# Fitting a nanobody to ribosomal protein bS6

How can a binder cover a greasy patch while accommodating the charges around it? The site on small ribosomal subunit protein bS6, from the Bacteroidota/Chlorobiota group, posed that problem: its strands mix hydrophobic side chains with acidic and basic ones, beside a loop bearing serine and tyrosine. All structures and effects here came from computation, not experiment.

Target sequence: MKKNYETVFIINPVLSEKQVEDTVKKYTKQVESLKANFICNESLGFKELSYPINNKNSGFYHLFQYESDNIEIIKKFETELKRDRSILRYLTVSLCKDGIEFNARRAKGEFKNKKK

Starting nanobody: QVQLVESGGGLVQSGDSLRLSCTASGRTYRFLEMGWYRQAPGKRRELVADIFGEDDPNYADSVKGRFTISRDNTKDTVYLQMNSLKPEDTAVYYCNALGFRRLQDYWGKGTQVTVSS

Computed backbone of the complex, before any changes:
Amino acid sequence: MKKNYETVFIINPVLSEKQVEDTVKKYTKQVESLKANFICNESLGFKELSYPINNKNSGFYHLFQYESDNIEIIKKFETELKRDRSILRYLTVSLCKDGIEFNARRAKGEFKNKKK
Amino acid sequence: QVQLVESGGGLVQSGDSLRLSCTASGRTYRFLEMGWYRQAPGKRRELVADIFGEDDPNYADSVKGRFTISRDNTKDTVYLQMNSLKPEDTAVYYCNALGFRRLQDYWGKGTQVTVSS
Repeated sequence: MKKNYETVFIINPVLSEKQVEDTVKKYTKQVESLKANFICNESLGFKELSYPINNKNSGFYHLFQYESDNIEIIKKFETELKRDRSILRYLTVSLCKDGIEFNARRAKGEFKNKKK
Repeated sequence: QVQLVESGGGLVQSGDSLRLSCTASGRTYRFLEMGWYRQAPGKRRELVADIFGEDDPNYADSVKGRFTISRDNTKDTVYLQMNSLKPEDTAVYYCNALGFRRLQDYWGKGTQVTVSS
């Protein structure tokens, strides 16, 4: 049975635009290698944190929405996020039916526009 | 649409405690963060405390050791336990939540906390 997940992770603001892209690509490949299909993969933009983390006041927020029947996917993915000094914070949630439908409509429009 | 409803404010004496609560109403969404801000007359709104995800709290220096934030994700509710209240804690306290998918800020209408000397 496939489950649906959404992960937001916050990337260190000291990284260049290219380093942010490379970080996103790294984790995109990792999630795919864990037998997941992406539904949404988009930047949420640069945003101030509510409070400093490791003396950083902001970060690049990125959204992954994906589905998988691999019961170990979150543990493995989050283990790599936790070990990566480029990742300030992350949070994964399971999606309900309404959340899946909303993201699917957003992904059709915004995912395609994100590469510009 | 999401609405945040605060409760628990009031008038108390210096040294007293209050517990604020904030519940999301309407269609329930997962929030990346929930928290509390306050604004005294003539001052800017300031962060009091927030909690990222389920268990990662943060506090303004002025309230550390006196205030405790907690979150009940099963009820989309955030709490602020305020102990050892001081007159300078007098303000309107606003609940804030950051929507997971769009990073949309939601704000409550606020609840007044008044601490008399």

Residues are numbered sequentially along each chain, not by an antibody scheme. Mutations were always in the binder, and each variant was built on and compared with the best design so far, called the reference.

## 1. G53F and R102Y

Per the model, binding after G53F and R102Y moved sharply downward. Binder G53 had only grazed target L91, R102 had no stable contact, and the variant could not be placed reliably. Phenylalanine may have crowded a spot suited to glycine, though neither mutation was tested alone.

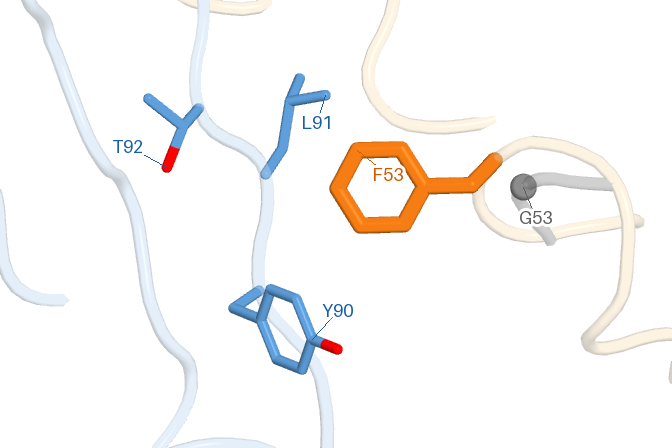
G53F near target Y90, L91 and T92, with the old side chain gray, the new one orange and the target's residues blue. These views use one predicted model apiece and draw its polar contacts as dashes; some don't hold up in repeat predictions, and the text doesn't count them.

## 2. R27L, E33D and F100Y

Predicted engagement of the target by the R27L, E33D, F100Y variant waned. Binder E33 had hydrogen-bonded to target S50 and paired with R89; the shorter aspartate did neither. In a shifted pose, Y100 hydrogen-bonded to target E6 but lost the phenylalanine's packing against T7, L91 and V93. Position 27 stayed uninvolved.

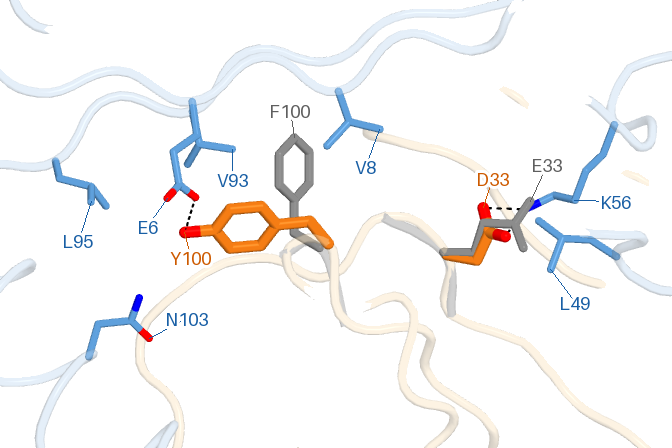
F100Y and E33D, with the old binder laid onto the new pose and target residues including E6, V8 and V93.

## 3. F52E

Once F52E was introduced, the nanobody became a far weaker binder in the prediction. Its F52, in CDR2, had rested against target I10, R89, Y90 and L91. Glutamate yielded no trustworthy pose, suggesting that a charge near the arginine could not replace an aromatic face on this largely hydrophobic patch.

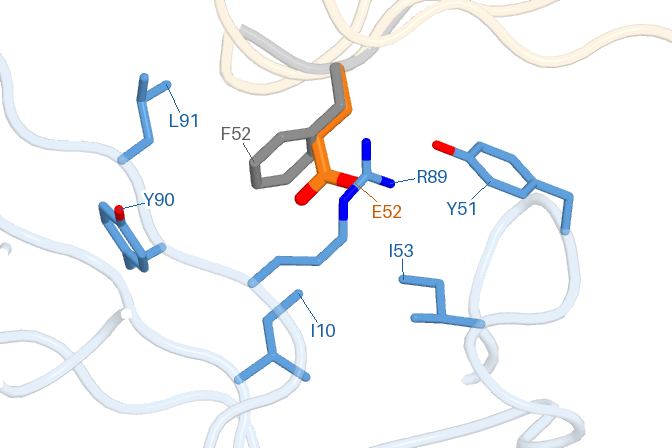
F52E laid onto the earlier pose, near target I10, R89, Y90 and L91.

## 4. N58Y and Q104P

Computational scoring placed N58Y with Q104P above the reference, and both were carried forward. Binder Y58 lay against target Y51, as asparagine had, perhaps benefiting from its broader ring; position 104 had no stable contact either way. The gain came although binder E33 lost its salt bridge to target R89, binder D50 lost its hydrogen bond to target S50, and binder R102 approached the like-charged target R106.

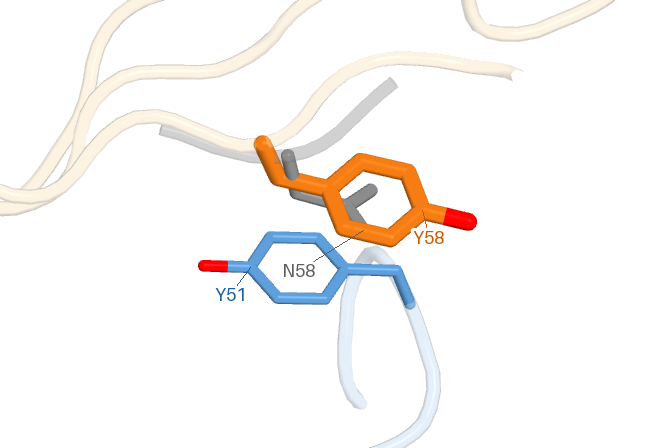
N58Y beside target Y51.

## 5. E33Q, F52R and R102E

Modelled binding after E33Q, F52R and R102E fell steeply, leaving no dependable pose. R102E might have relieved repulsion from target R106, but F52R put a positive charge where the ring had met target R89, Y90 and L91. E33Q also neutralized the partner of target S50, so the cause was not isolated.

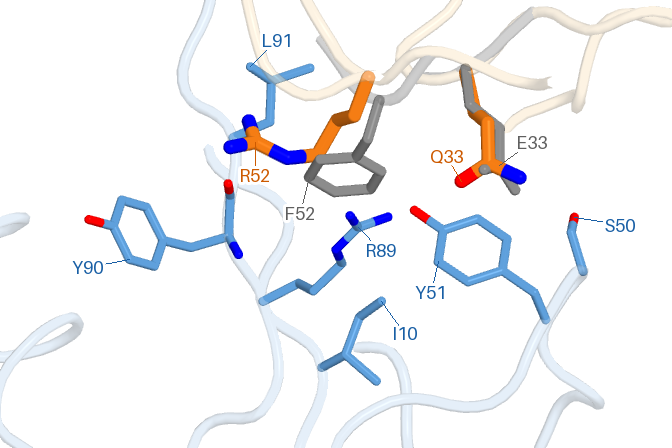
F52R and E33Q laid onto the earlier pose, near target S50, R89, Y90 and L91.

## 6. Y29L, L32Y and D56E

With Y29L, L32Y and D56E, predicted engagement waned greatly, and the pose became uncertain. Binder Y29 had touched target G99 and F102, while D56 had paired with target R89. Binder L32 had nestled among target V8, Y61 and L91, where tyrosine was possibly too bulky.

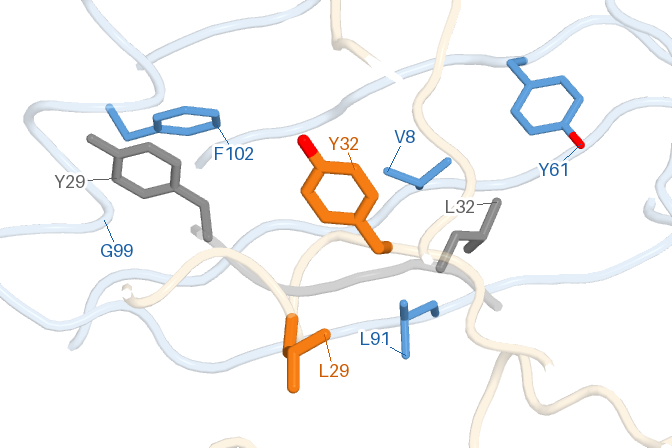
L32Y and Y29L with target V8, Y61, L91, G99 and F102.

## 7. F100R

F100R made the nanobody a tighter binder in the model and was retained. The CDR3 phenylalanine had contacted target E6, V8, L63, L91 and V93. Arginine gave up much of that packing but formed a salt bridge with E6 while still leaning on V93. Its long chain and charged tip apparently suited this boundary between nonpolar and acidic surface.

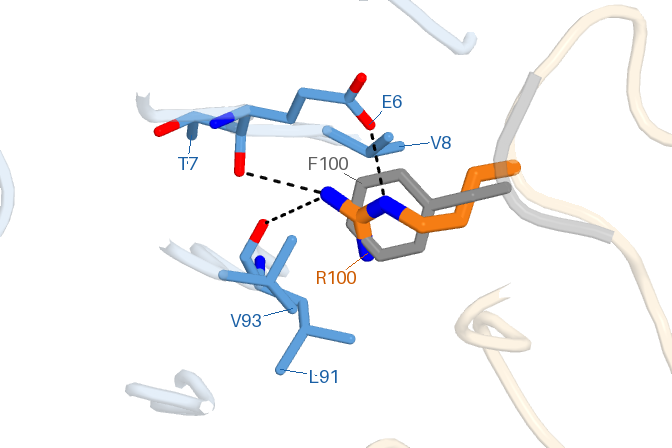
F100R, with the old binder laid onto the new pose, near target E6, V8, L91 and V93.

## 8. D55V and L103K

D55V with L103K scored far below the reference computationally and gave no reliable pose. Valine removed binder D55's salt bridge to target R106. Lysine put a positive charge where binder L103 had lain against target L44, Y61 and the positive K47. Either could have been costly.

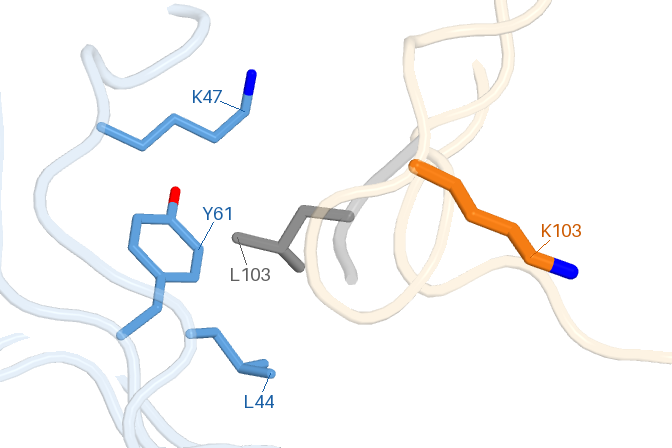
L103K laid onto the earlier pose, near target L44, K47 and Y61.

## 9. Y29S, R30G and P57T

Per the model, binding after Y29S, R30G and P57T moved upward, and all were kept. Binder position 30 lost its contact with target V93, S29 merely brushed target I100, and position 57 stayed uninvolved. These contacts did not explain the gain, although the pose shifted and brought the binder's framework L47 against target S50.

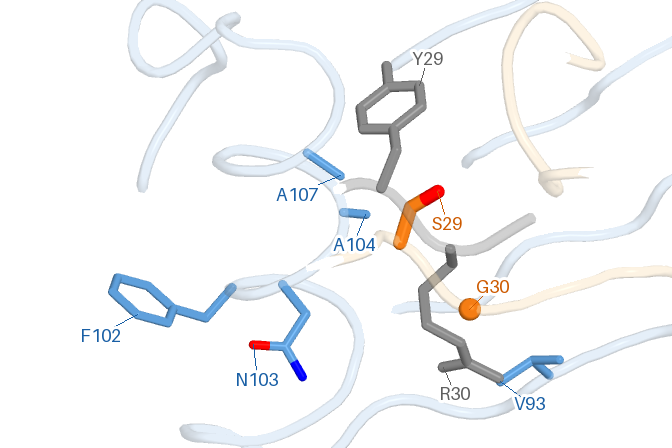
R30G and Y29S near target V93, F102, N103, A104 and A107.

## 10. L98R and R101P

Computed engagement by the L98R, R101P variant dropped heavily. Binder L98 had rested on target K47, whereas arginine only skimmed target E48 and S50. Proline touched target V8 and L44 but could not reproduce R101's salt bridge to E6 or hydrogen bond to Q65. The pose shifted, and a new salt bridge from binder R102 to target E42 evidently did not compensate.

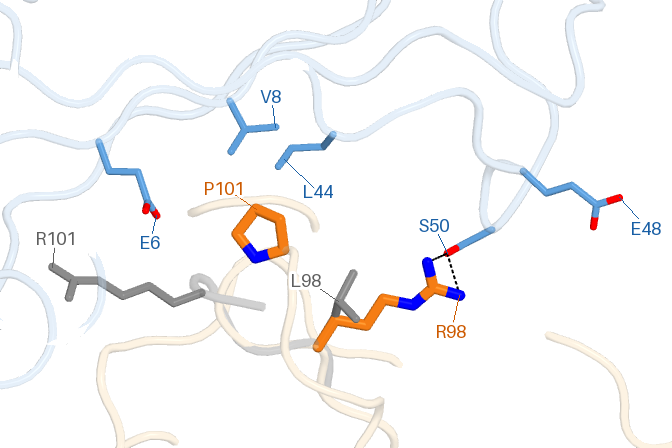
R101P and L98R, with the old binder laid onto the new pose, near target E6, V8, L44, E48 and S50.

## 11. F31I

Once F31I was introduced, the nanobody was predicted to bind far more weakly. Neither side chain had a stable target contact, yet the pose shifted and binder R101 approached the like-charged target R106. The phenylalanine may have supported the shape of CDR1, an indirect role that contacts alone could not establish.

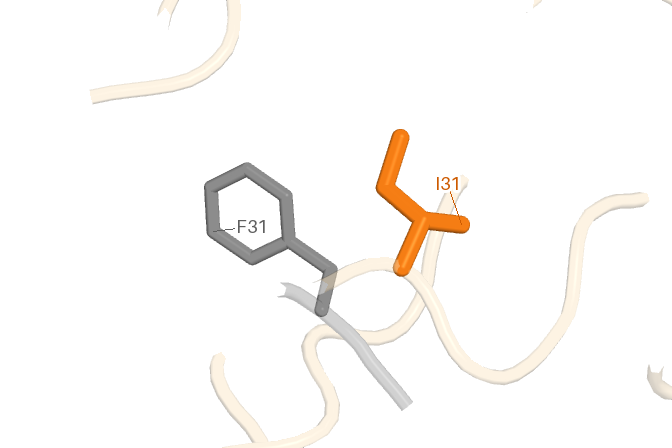
F31I, with no target residue close enough to be drawn.

## 12. T28S and R100E

Scoring in the model put T28S with R100E far beneath the reference, without a credible pose. Binder T28 had no stable contact, but R100 had paired with target E6. Replacing that attraction with repulsion between acids was the likelier cause.

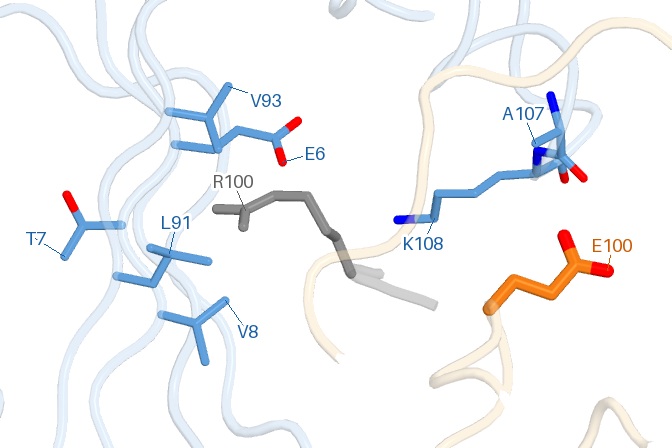
R100E laid onto the earlier pose, near target E6, V8 and V93.

## 13. S29A and L32F

Predicted binding after S29A and L32F went down sharply. Binder position 29 remained marginal. In a shifted pose, F32 kept the leucine's contacts with target V8 and L91 but lost Y61, hinting that a rigid ring fitted poorly here.

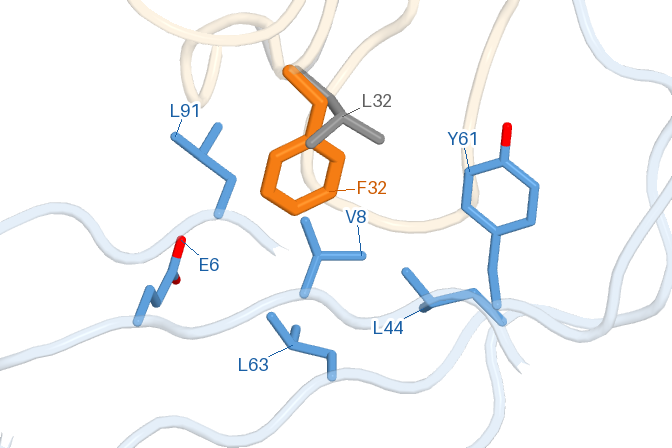
L32F among target V8, Y61 and L91.

## 14. F52W and D56E

Modelled engagement by the F52W, D56E variant intensified, making it the reference. Tryptophan kept the packing against target R89, Y90 and L91, reached I10, and hydrogen-bonded to the Y90 backbone, presumably through its ring NH. Binder E56 preserved the salt bridge to target R89. As the pose shifted, binder E33 regained its own bridge to R89 and L32 left target Y61. The mutations' separate shares remained unknown.

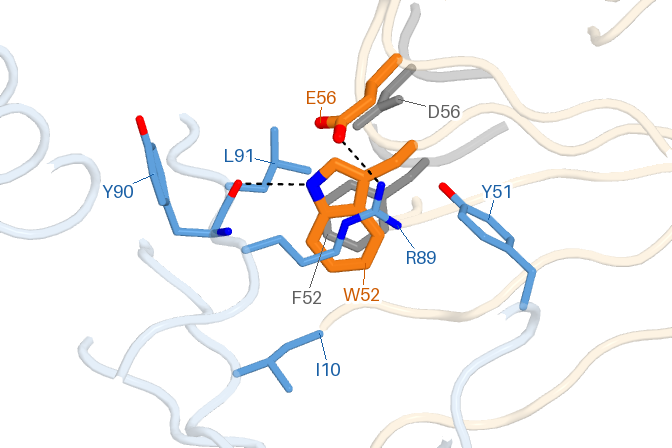
F52W and D56E with target I10, Y51, R89, Y90 and L91.

## 15. R27E, G53L and Y58L

R27E, G53L and Y58L together made a much weaker predicted binder with no settled pose. Binder R27 had no stable contact, but Y58L removed the ring lying on target Y51. G53L again added bulk near target L91, which may have caused crowding.

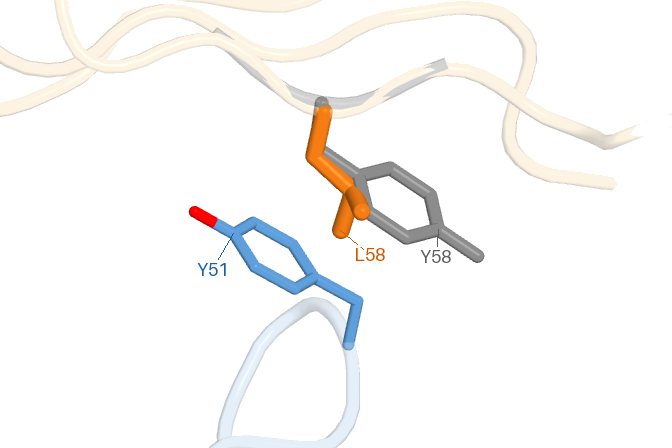
Y58L laid onto the earlier pose, beside target Y51.

## 16. F31Y, E33Y and Y58F

Computation placed F31Y, E33Y and Y58F far below the reference, with no convincing pose. The mutations at binder positions 31 and 58, near target L91 and Y51 respectively, only added or removed a hydroxyl. E33Y was more drastic, replacing the carboxylate that had engaged target S50 and R89, and seemed the main suspect.

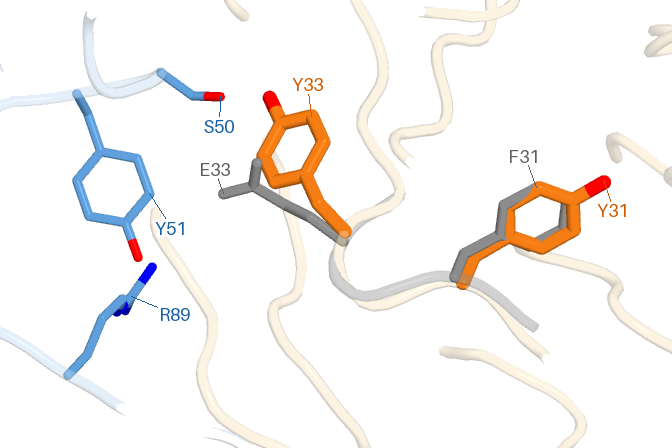
E33Y and F31Y laid onto the earlier pose, near target S50, Y51 and R89.

## 17. L32V, L98W and R100V

Per the model, binding after L32V, L98W and R100V fell greatly. Binder V32 still met target V8 and L91, while W98 touched target Y61 instead of K47. Binder V100 reached target V8 and L63 but lost the salt bridge and backbone hydrogen bond to E6. The shifted pose also cost binder E33 its salt bridge and L103 much of its packing.

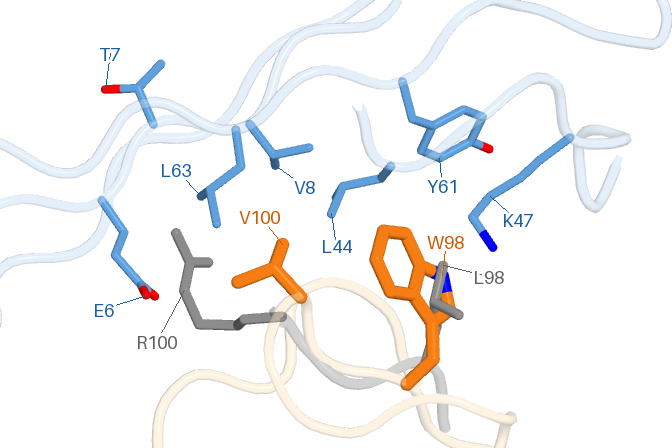
R100V and L98W near target E6, V8, K47, Y61 and L63.

## 18. L32M

Predicted engagement by the L32M variant persisted roughly unchanged, so leucine stayed. Methionine kept target V8 and exchanged L91 for Y61, while the pose shifted and binder E33 lost its bridge to target R89. A flexible nonpolar chain of similar size appeared tolerable.

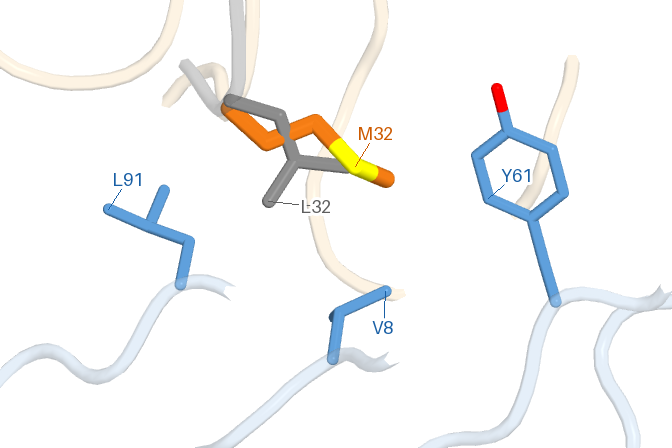
L32M among target V8, Y61 and L91.

## The resulting design

Variant 14 was the best overall, carrying Y29S, R30G, F52W, D56E, P57T, N58Y, F100R and Q104P. It ranked far above the start, with a confidently predicted interface.

Final nanobody: QVQLVESGGGLVQSGDSLRLSCTASGRTSGFLEMGWYRQAPGKRRELVADIWGEDETYYADSVKGRFTISRDNTKDTVYLQMNSLKPEDTAVYYCNALGRRRLPDYWGKGTQVTVSS

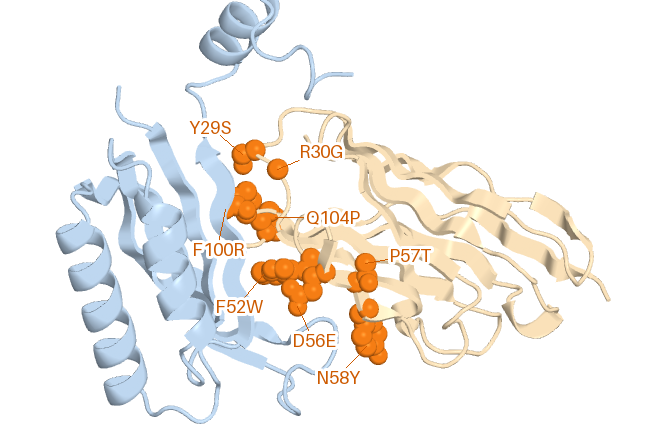
The whole final complex, with the target pale blue, the binder pale orange and side chains that differ from the start as orange spheres.

## What this target wants

The predictions favored hydrophobic packing bordered by matched charges. In the binder, that meant a large aromatic at 52, with tryptophan covering target I10, R89, Y90 and L91, and leucine or methionine at 32 against target V8. Binder Y58, D50 and L47 met target Y51, while binder L98 and L103 covered target K47, with L103 also reaching L44 and Y61.

Among the charges, the model favored binder arginines at 100 and 101 facing target E6, and binder glutamates at 33 and 56 facing target R89.

It disfavored glutamate at 52 and isoleucine at 31, even though position 31 scarcely touched the target. Less certainly, because other mutations accompanied them, the predictions argued against arginine at 52, rings at 32, bulk at 53, lysine at 103, an acid at 100, and replacing binder E33, L98 or R101.